Student: The target is a Knr4/Smi1-like domain-containing protein from Symmachiella. Its site combines strands carrying aromatic and basic side chains with neighboring loops and helices.

The target sequence is: MTKDAAYWIEARQRVIEMRRIDSRHELVFGSNGHKYQLLKLVSEERLSDFELKNDVQIPAEYRSFLTSFGAGGAGPGYGVYDFRKDDSAGVEGRFHLTDSQEWPDDDDDPLWDLPGLLDISTSGCSHDWWIEINGPQPGTMWVNAGDRLLRSDSFGTWYEQWLDRVEWGLQKFKLITDMIASEAKISEIAAECGVEPRKFTWDGLAYLRFEGIPGCYQANGNCIWSYDVGTSWIA

The starting minibinder, 83 residues long, is: MKKKTKKEVKKIYRKAYKEVKKLIKELFENADDLEKADELIEELKEKIKNAGESPDDRKSPIAILLSKLLDAISKVDEYREAA

How do they meet?

Tutor: Every structure and binding outcome here comes from computation, with nothing measured. The binder's helix 1 lies along target loops bearing Asp107, Cys125 and Asp147. Its helix 2 reaches target Trp202 and Asp203, and its helix 3 crosses target Arg198, Phe200, Arg209 and Trp233.

Student: Is it true that R58Y with K59I would leave binding unaffected?

Tutor: Yes, predicted binding is essentially unaffected. Both helix 3 positions lose backbone hydrogen bonds to target Tyr78. The pose shifts, and new hydrogen bonds may compensate, linking the binder's Tyr58 backbone to target Ser126 and its Tyr17 to the target's Ala145 backbone. The start remains the current lead.

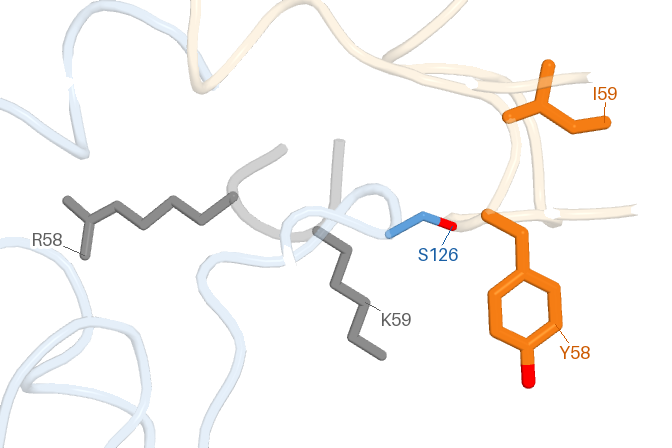
R58Y and K59I near target Ser126, with the old binder laid onto the new pose, old side chains gray, new ones orange and target residues blue. In every panel, a dashed line is a polar contact in that particular model; a bond that most other predictions lack is treated as absent in the text.

Student: Does P61L with S67D tend to improve or spoil binding?

Tutor: It tends to improve predicted binding, and both replacements carry forward. In helix 3, Leu61 keeps proline's contact with target Cys125 but not His127. Asp67 gives up serine's hydrogen bond to target Arg209 and sits near the target's like-charged Glu211. That looks unfavorable, but the binder shifts, bringing its Ser60, Ile62 and Ala63 against target Gly124, Ile234 and Phe29, respectively. This wider packing may explain the gain.

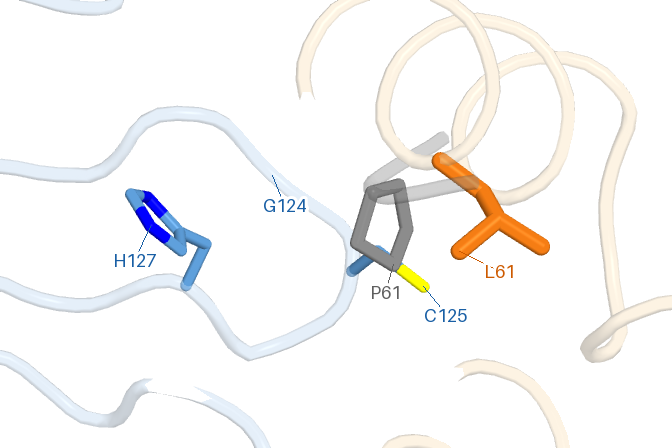
P61L beside target Gly124, Cys125 and His127.

Student: Is the candidate with K45A and D71E a poorer binder than the current lead?

Tutor: Yes, it is predicted to be poorer. In the lead, binder Lys45 rests on target Trp202 and pairs with Asp203, while binder Asp71 pairs with target Arg198. Alanine cannot make the first salt bridge, and the longer glutamate may disturb the second, but there is no reliable pose to check.

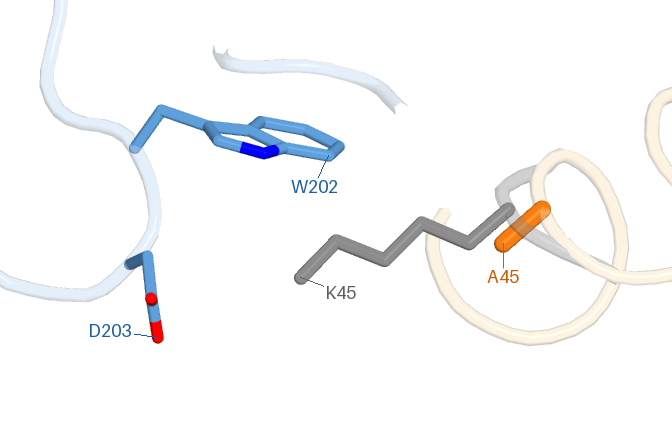
K45A beside target Trp202 and Asp203.

Student: Would D71W with S74Y hurt the binder's grip?

Tutor: Yes, the predicted grip weakens greatly, and the binder's placement becomes uncertain. The lead's Asp71 and Ser74 both meet target Arg198, and the serine hydrogen-bonds to the target's Lys199 backbone. Two bulky aromatics remove a favorable charge and may crowd this strand.

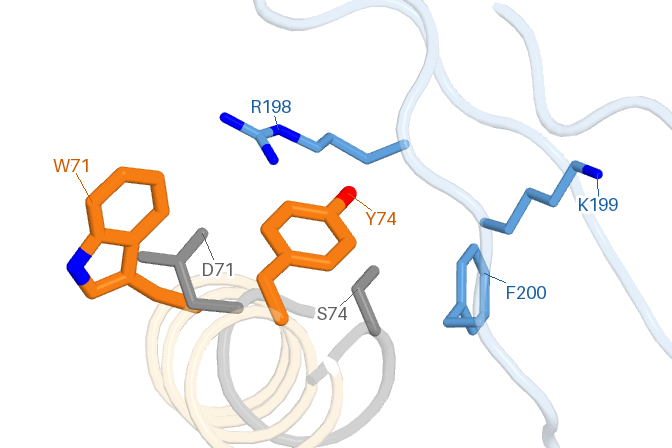
D71W and S74Y near target Arg198, Lys199 and Phe200.

Student: Is it true that L70F with D77A would leave binding unchanged?

Tutor: No, predicted binding drops sharply. In the lead, Leu70 lies against target Phe200 and Arg209, and Asp77 hydrogen-bonds to the side chain and backbone of target Thr201. Phenylalanine may be too large, and alanine cannot make those bonds. No trustworthy pose emerges, and neither replacement can be blamed alone.

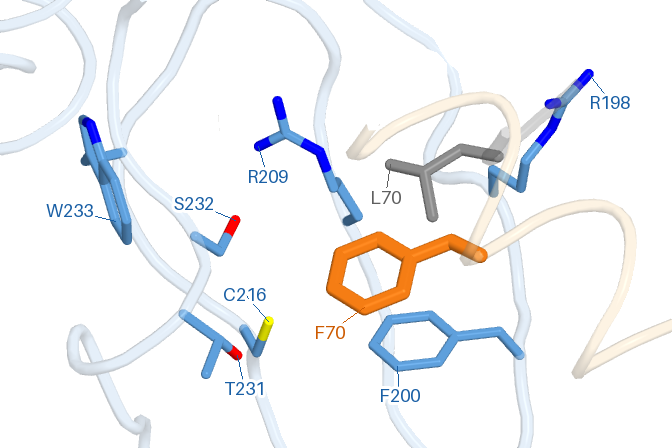
L70F among target residues including Arg198, Phe200, Arg209 and Trp233.

Student: Does I41T tend to help or spoil binding?

Tutor: It seems to do neither in the predictions, so the lead stands. Ile41 in binder helix 2 only grazes target Trp202, and threonine makes no lasting contact, so there is probably little to lose.

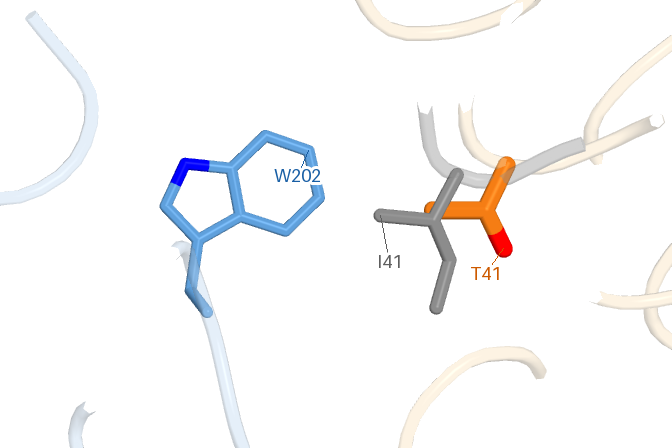
I41T near target Trp202.

Student: Is the K10S candidate a poorer binder than the current lead?

Tutor: No, it is modelled as equivalent and is not kept. This helix 1 position exchanges packing against target Trp130 for a hydrogen bond to target Asn144, apparently an even trade.

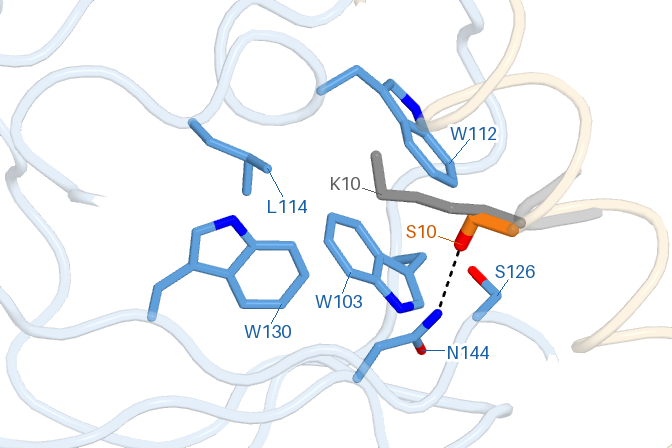
K10S with nearby target residues including Trp112, Trp130 and Asn144.

Student: Would S60R with I73T hurt the grip?

Tutor: Yes, computed binding is far weaker, with no dependable pose. The lead's small Ser60 sits against target Gly124, where arginine may not fit. Its Ile73 covers target Phe200 and Trp202, rings that a smaller, polar threonine would probably cover less well. Either replacement could be responsible.

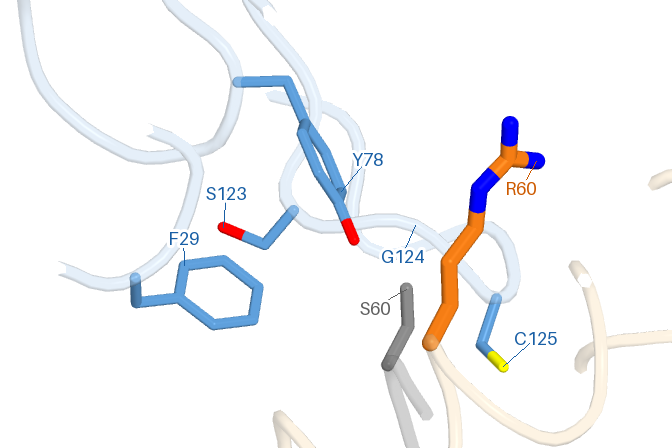
S60R near target Phe29, Tyr78, Ser123, Gly124 and Cys125.

Student: Is it true that A63G with L70V would leave binding unaffected?

Tutor: No, predicted binding rises greatly, and this candidate becomes the current lead. Binder Val70 keeps leucine's contacts with target Phe200 and Arg209, while binder Gly63 only brushes target Phe29, against which alanine packs. Smaller side chains may let helix 3 settle better, even though its Asp71 now approaches the target's like-charged Glu211. The credit belongs to the pair.

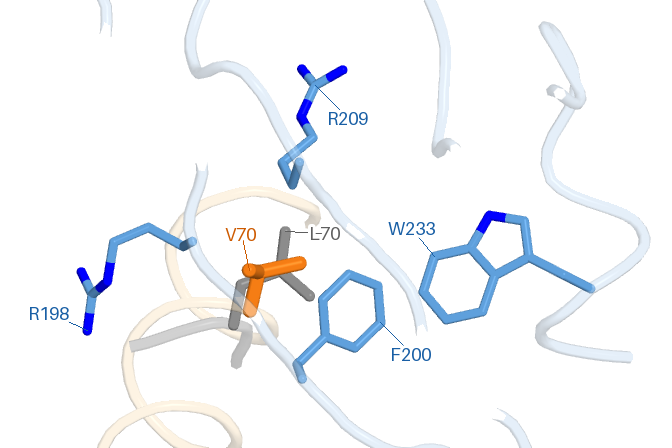
L70V among target Arg198, Phe200, Arg209 and Trp233.

Student: Does K3N with Y13W tend to improve or spoil binding?

Tutor: Neither, by prediction, so the lead is unchanged. Asn3, in a binder loop, loses lysine's salt bridge to target Asp113. Binder Trp13 lies on target Cys125 and Ser126 just as tyrosine does, so the larger ring finds no new partner.

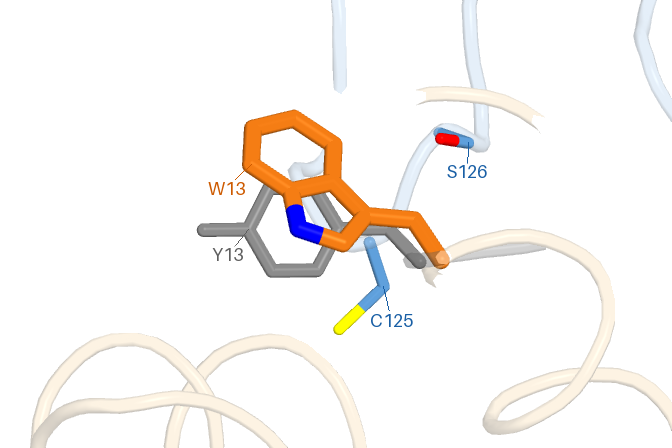
Y13W beside target Cys125 and Ser126.

Student: Is the candidate with K7L and D77H a poorer binder?

Tutor: No, it is expected to be equivalent, and the lead stays. Binder position 7 trades a hydrogen bond to the target's Asp107 backbone for packing against Trp112. Binder His77 loses aspartate's bonds to target Thr201 but rests against Lys199 and Phe200. The binder's Ser74 also loses its hydrogen bond, while its Val70 reaches target Arg198. Added packing may offset the lost polar contacts.

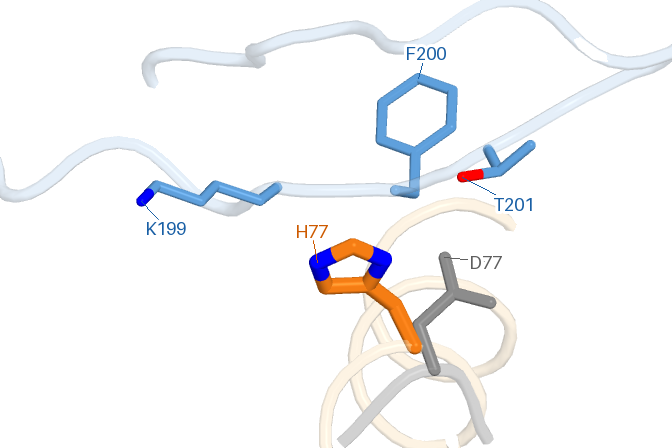
D77H beside target Lys199, Phe200 and Thr201.

Student: Would K7W with Y17Q hurt the grip?

Tutor: No, predicted binding holds steady, and neither is kept. Binder Trp7 likewise swaps the bond to target Asp107 for contact with Trp112. Binder Gln17 loses tyrosine's packing against target His127 and Ala145, but keeps Gly146 and hydrogen-bonds to the Cys125 backbone. The binder's Arg14 backbone also bonds to target Ser126, so these loops seem to accept polar partners too.

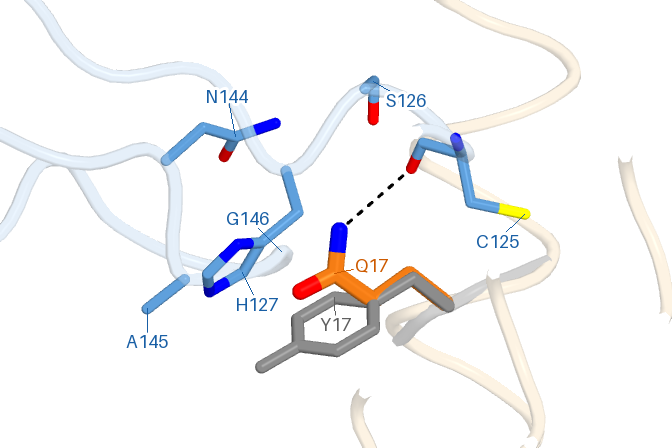
Y17Q near target residues including Cys125, His127, Ala145 and Gly146.

Student: Is it true that L66I would leave binding unaffected?

Tutor: Yes, modelled binding is essentially the same, and the lead keeps Leu66. Both isomers lie against target Trp233, which appears to accept either hydrophobic shape.

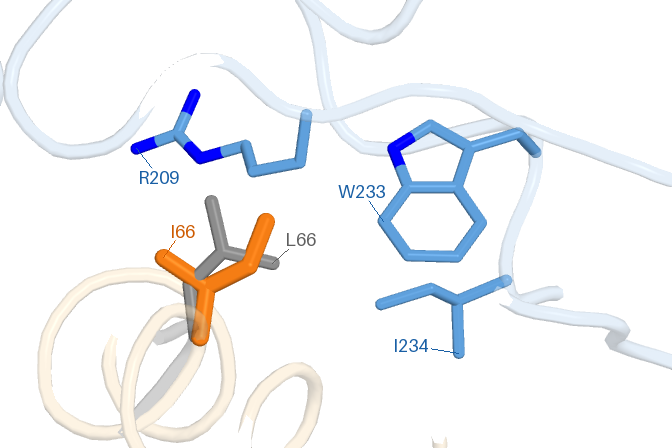
L66I beside target Arg209, Trp233 and Ile234.

Student: Does L66V with L69R tend to improve or spoil binding?

Tutor: It tends to spoil predicted binding. Binder Val66 still meets target Trp233, and binder Arg69 lies on target Trp202, where leucine only skims that ring and Ile234. Elsewhere, the binder's Lys10 gains target Trp130, but its Ile62 loses target Thr231 and Ile234, and its Lys18 loses target Asp147. The pair may disturb how the helices sit.

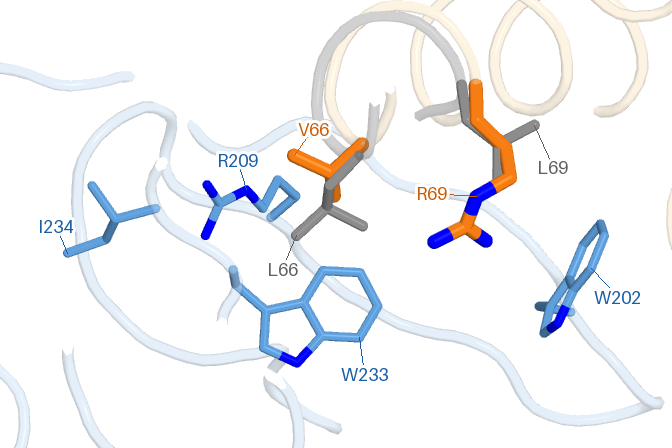
L66V and L69R near target Trp202, Arg209, Trp233 and Ile234.

Student: Is the candidate with G63A and S74N a poorer binder than the current lead?

Tutor: Yes, it is computed to be poorer. Binder Ala63 regains fuller contact with target Phe29, and binder Asn74 keeps serine's contacts with target Arg198 and the Lys199 backbone. Binder Lys6 even gains a salt bridge to target Asp119, so the contacts do not explain the decline.

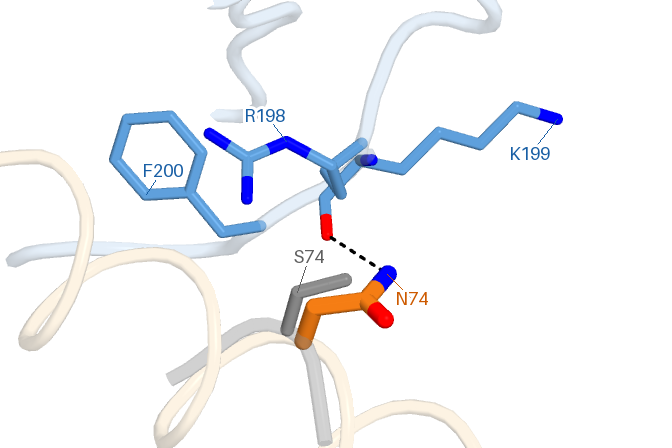
S74N beside target Arg198, Lys199 and Phe200.

Student: Would Y13N hurt the binder's grip?

Tutor: No, it improves the predicted grip and joins the current lead. Binder Asn13 keeps tyrosine's packing against target Cys125 and Ser126 and adds a hydrogen bond to Ser126, suggesting that a short amide suits this loop. The binder also gains a salt bridge from Lys18 to target Asp147, a hydrogen bond from Asp57 to the target's Cys125 backbone, and packing of Leu69 against target Ile234.

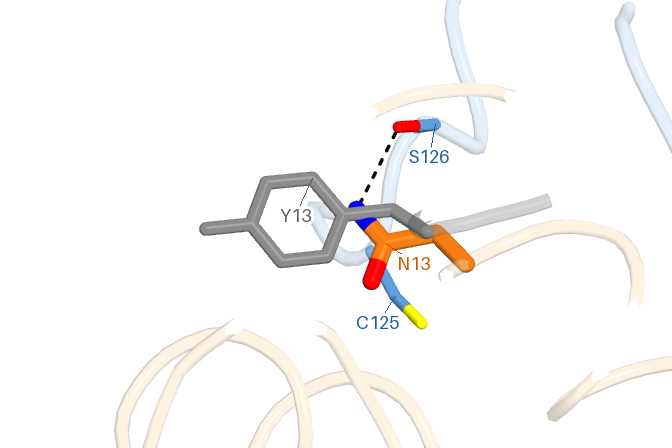
Y13N beside target Cys125 and Ser126.

Student: Is it true that E53M would leave binding unchanged?

Tutor: Yes, predicted binding is about the same, so the lead stands. Glu53, in a binder loop, has no stable target partner, and methionine only grazes target Cys125. Helix 1 rearranges its contacts, losing salt bridges to target Asp107 and Asp147 while gaining one to Asp105 and packing against Trp112.

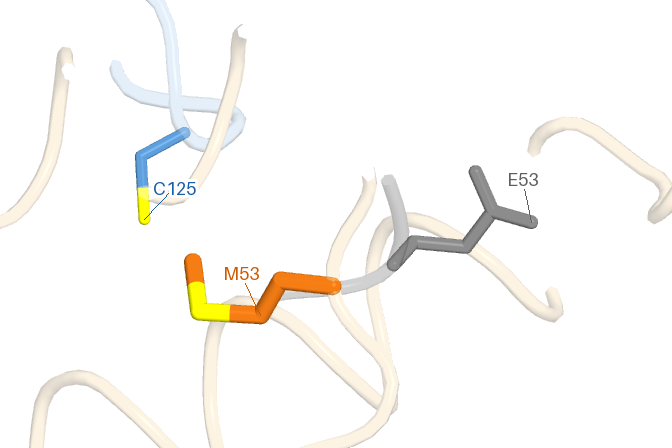
E53M near target Cys125.

Student: Does K11R with S74P tend to improve or spoil binding?

Tutor: It spoils predicted binding severely, leaving no credible pose. The lead's Lys11 pairs with target Asp107, which arginine could in principle also do. Its Ser74 bonds to the target's Lys199 backbone, and proline lacks the hydroxyl and may distort helix 3. Proline is the likelier cause, though its effect is not isolated.

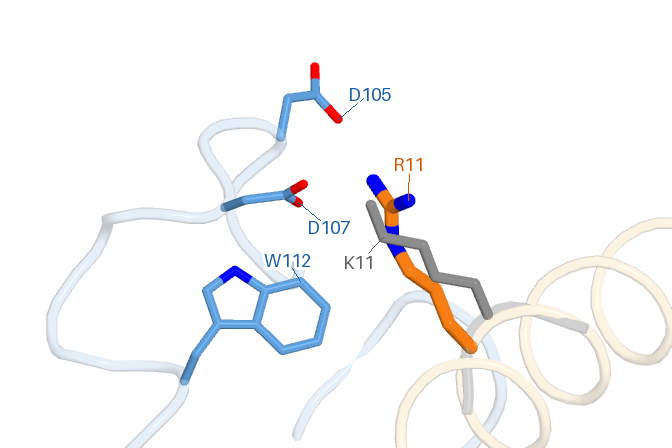
K11R near target Asp105, Asp107 and Trp112, with the variant laid onto the earlier design's pose.

Student: Which candidate ranks best overall?

Tutor: The one carrying Y13N, P61L, A63G, S67D and L70V, which is predicted to bind far better than the start and has a confidently modelled interface.

Its sequence is: MKKKTKKEVKKINRKAYKEVKKLIKELFENADDLEKADELIEELKEKIKNAGESPDDRKSLIGILLDKLVDAISKVDEYREAA

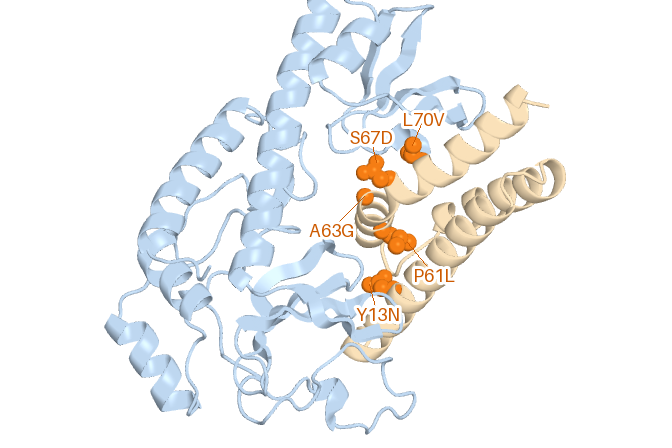
The whole final complex, with the target pale blue, the binder pale orange and side chains that differ from the start as orange spheres.

Student: What does this target want from a binder?

Tutor: The predictions favor an aliphatic face on helix 3, with Leu61 on target Cys125, Ile62 and Leu69 on target Ile234, leucine or isoleucine at 66 on target Trp233, and Val70 and Ile73 on target Phe200. They also favor small residues at binder positions 60, 63 and 74, though that evidence comes from paired replacements.

Complementary charges surround this face. In the best design, binder Asp67 pairs with target Arg198 and Arg209, and binder Asp71 with target Arg198. Binder Lys11, Lys18 and Lys45 meet target Asp107, Asp147 and Asp203, respectively. Hydrogen bonds tie binder Ser74 and Asp77 to the target strand at Lys199 and Thr201, although a candidate with His77 fares about as well. The clearest single preference is asparagine at binder position 13, bonding to target Ser126, while binder positions 7, 10 and 17 appear more tolerant.

The predictions disfavor candidates that put bulky residues at binder positions 60, 70, 71 or 74, or proline at 74. They also disfavor those that remove the binder's Lys45 or make its positions 69 or 73 polar, with the same caution that each of these changes comes paired with another.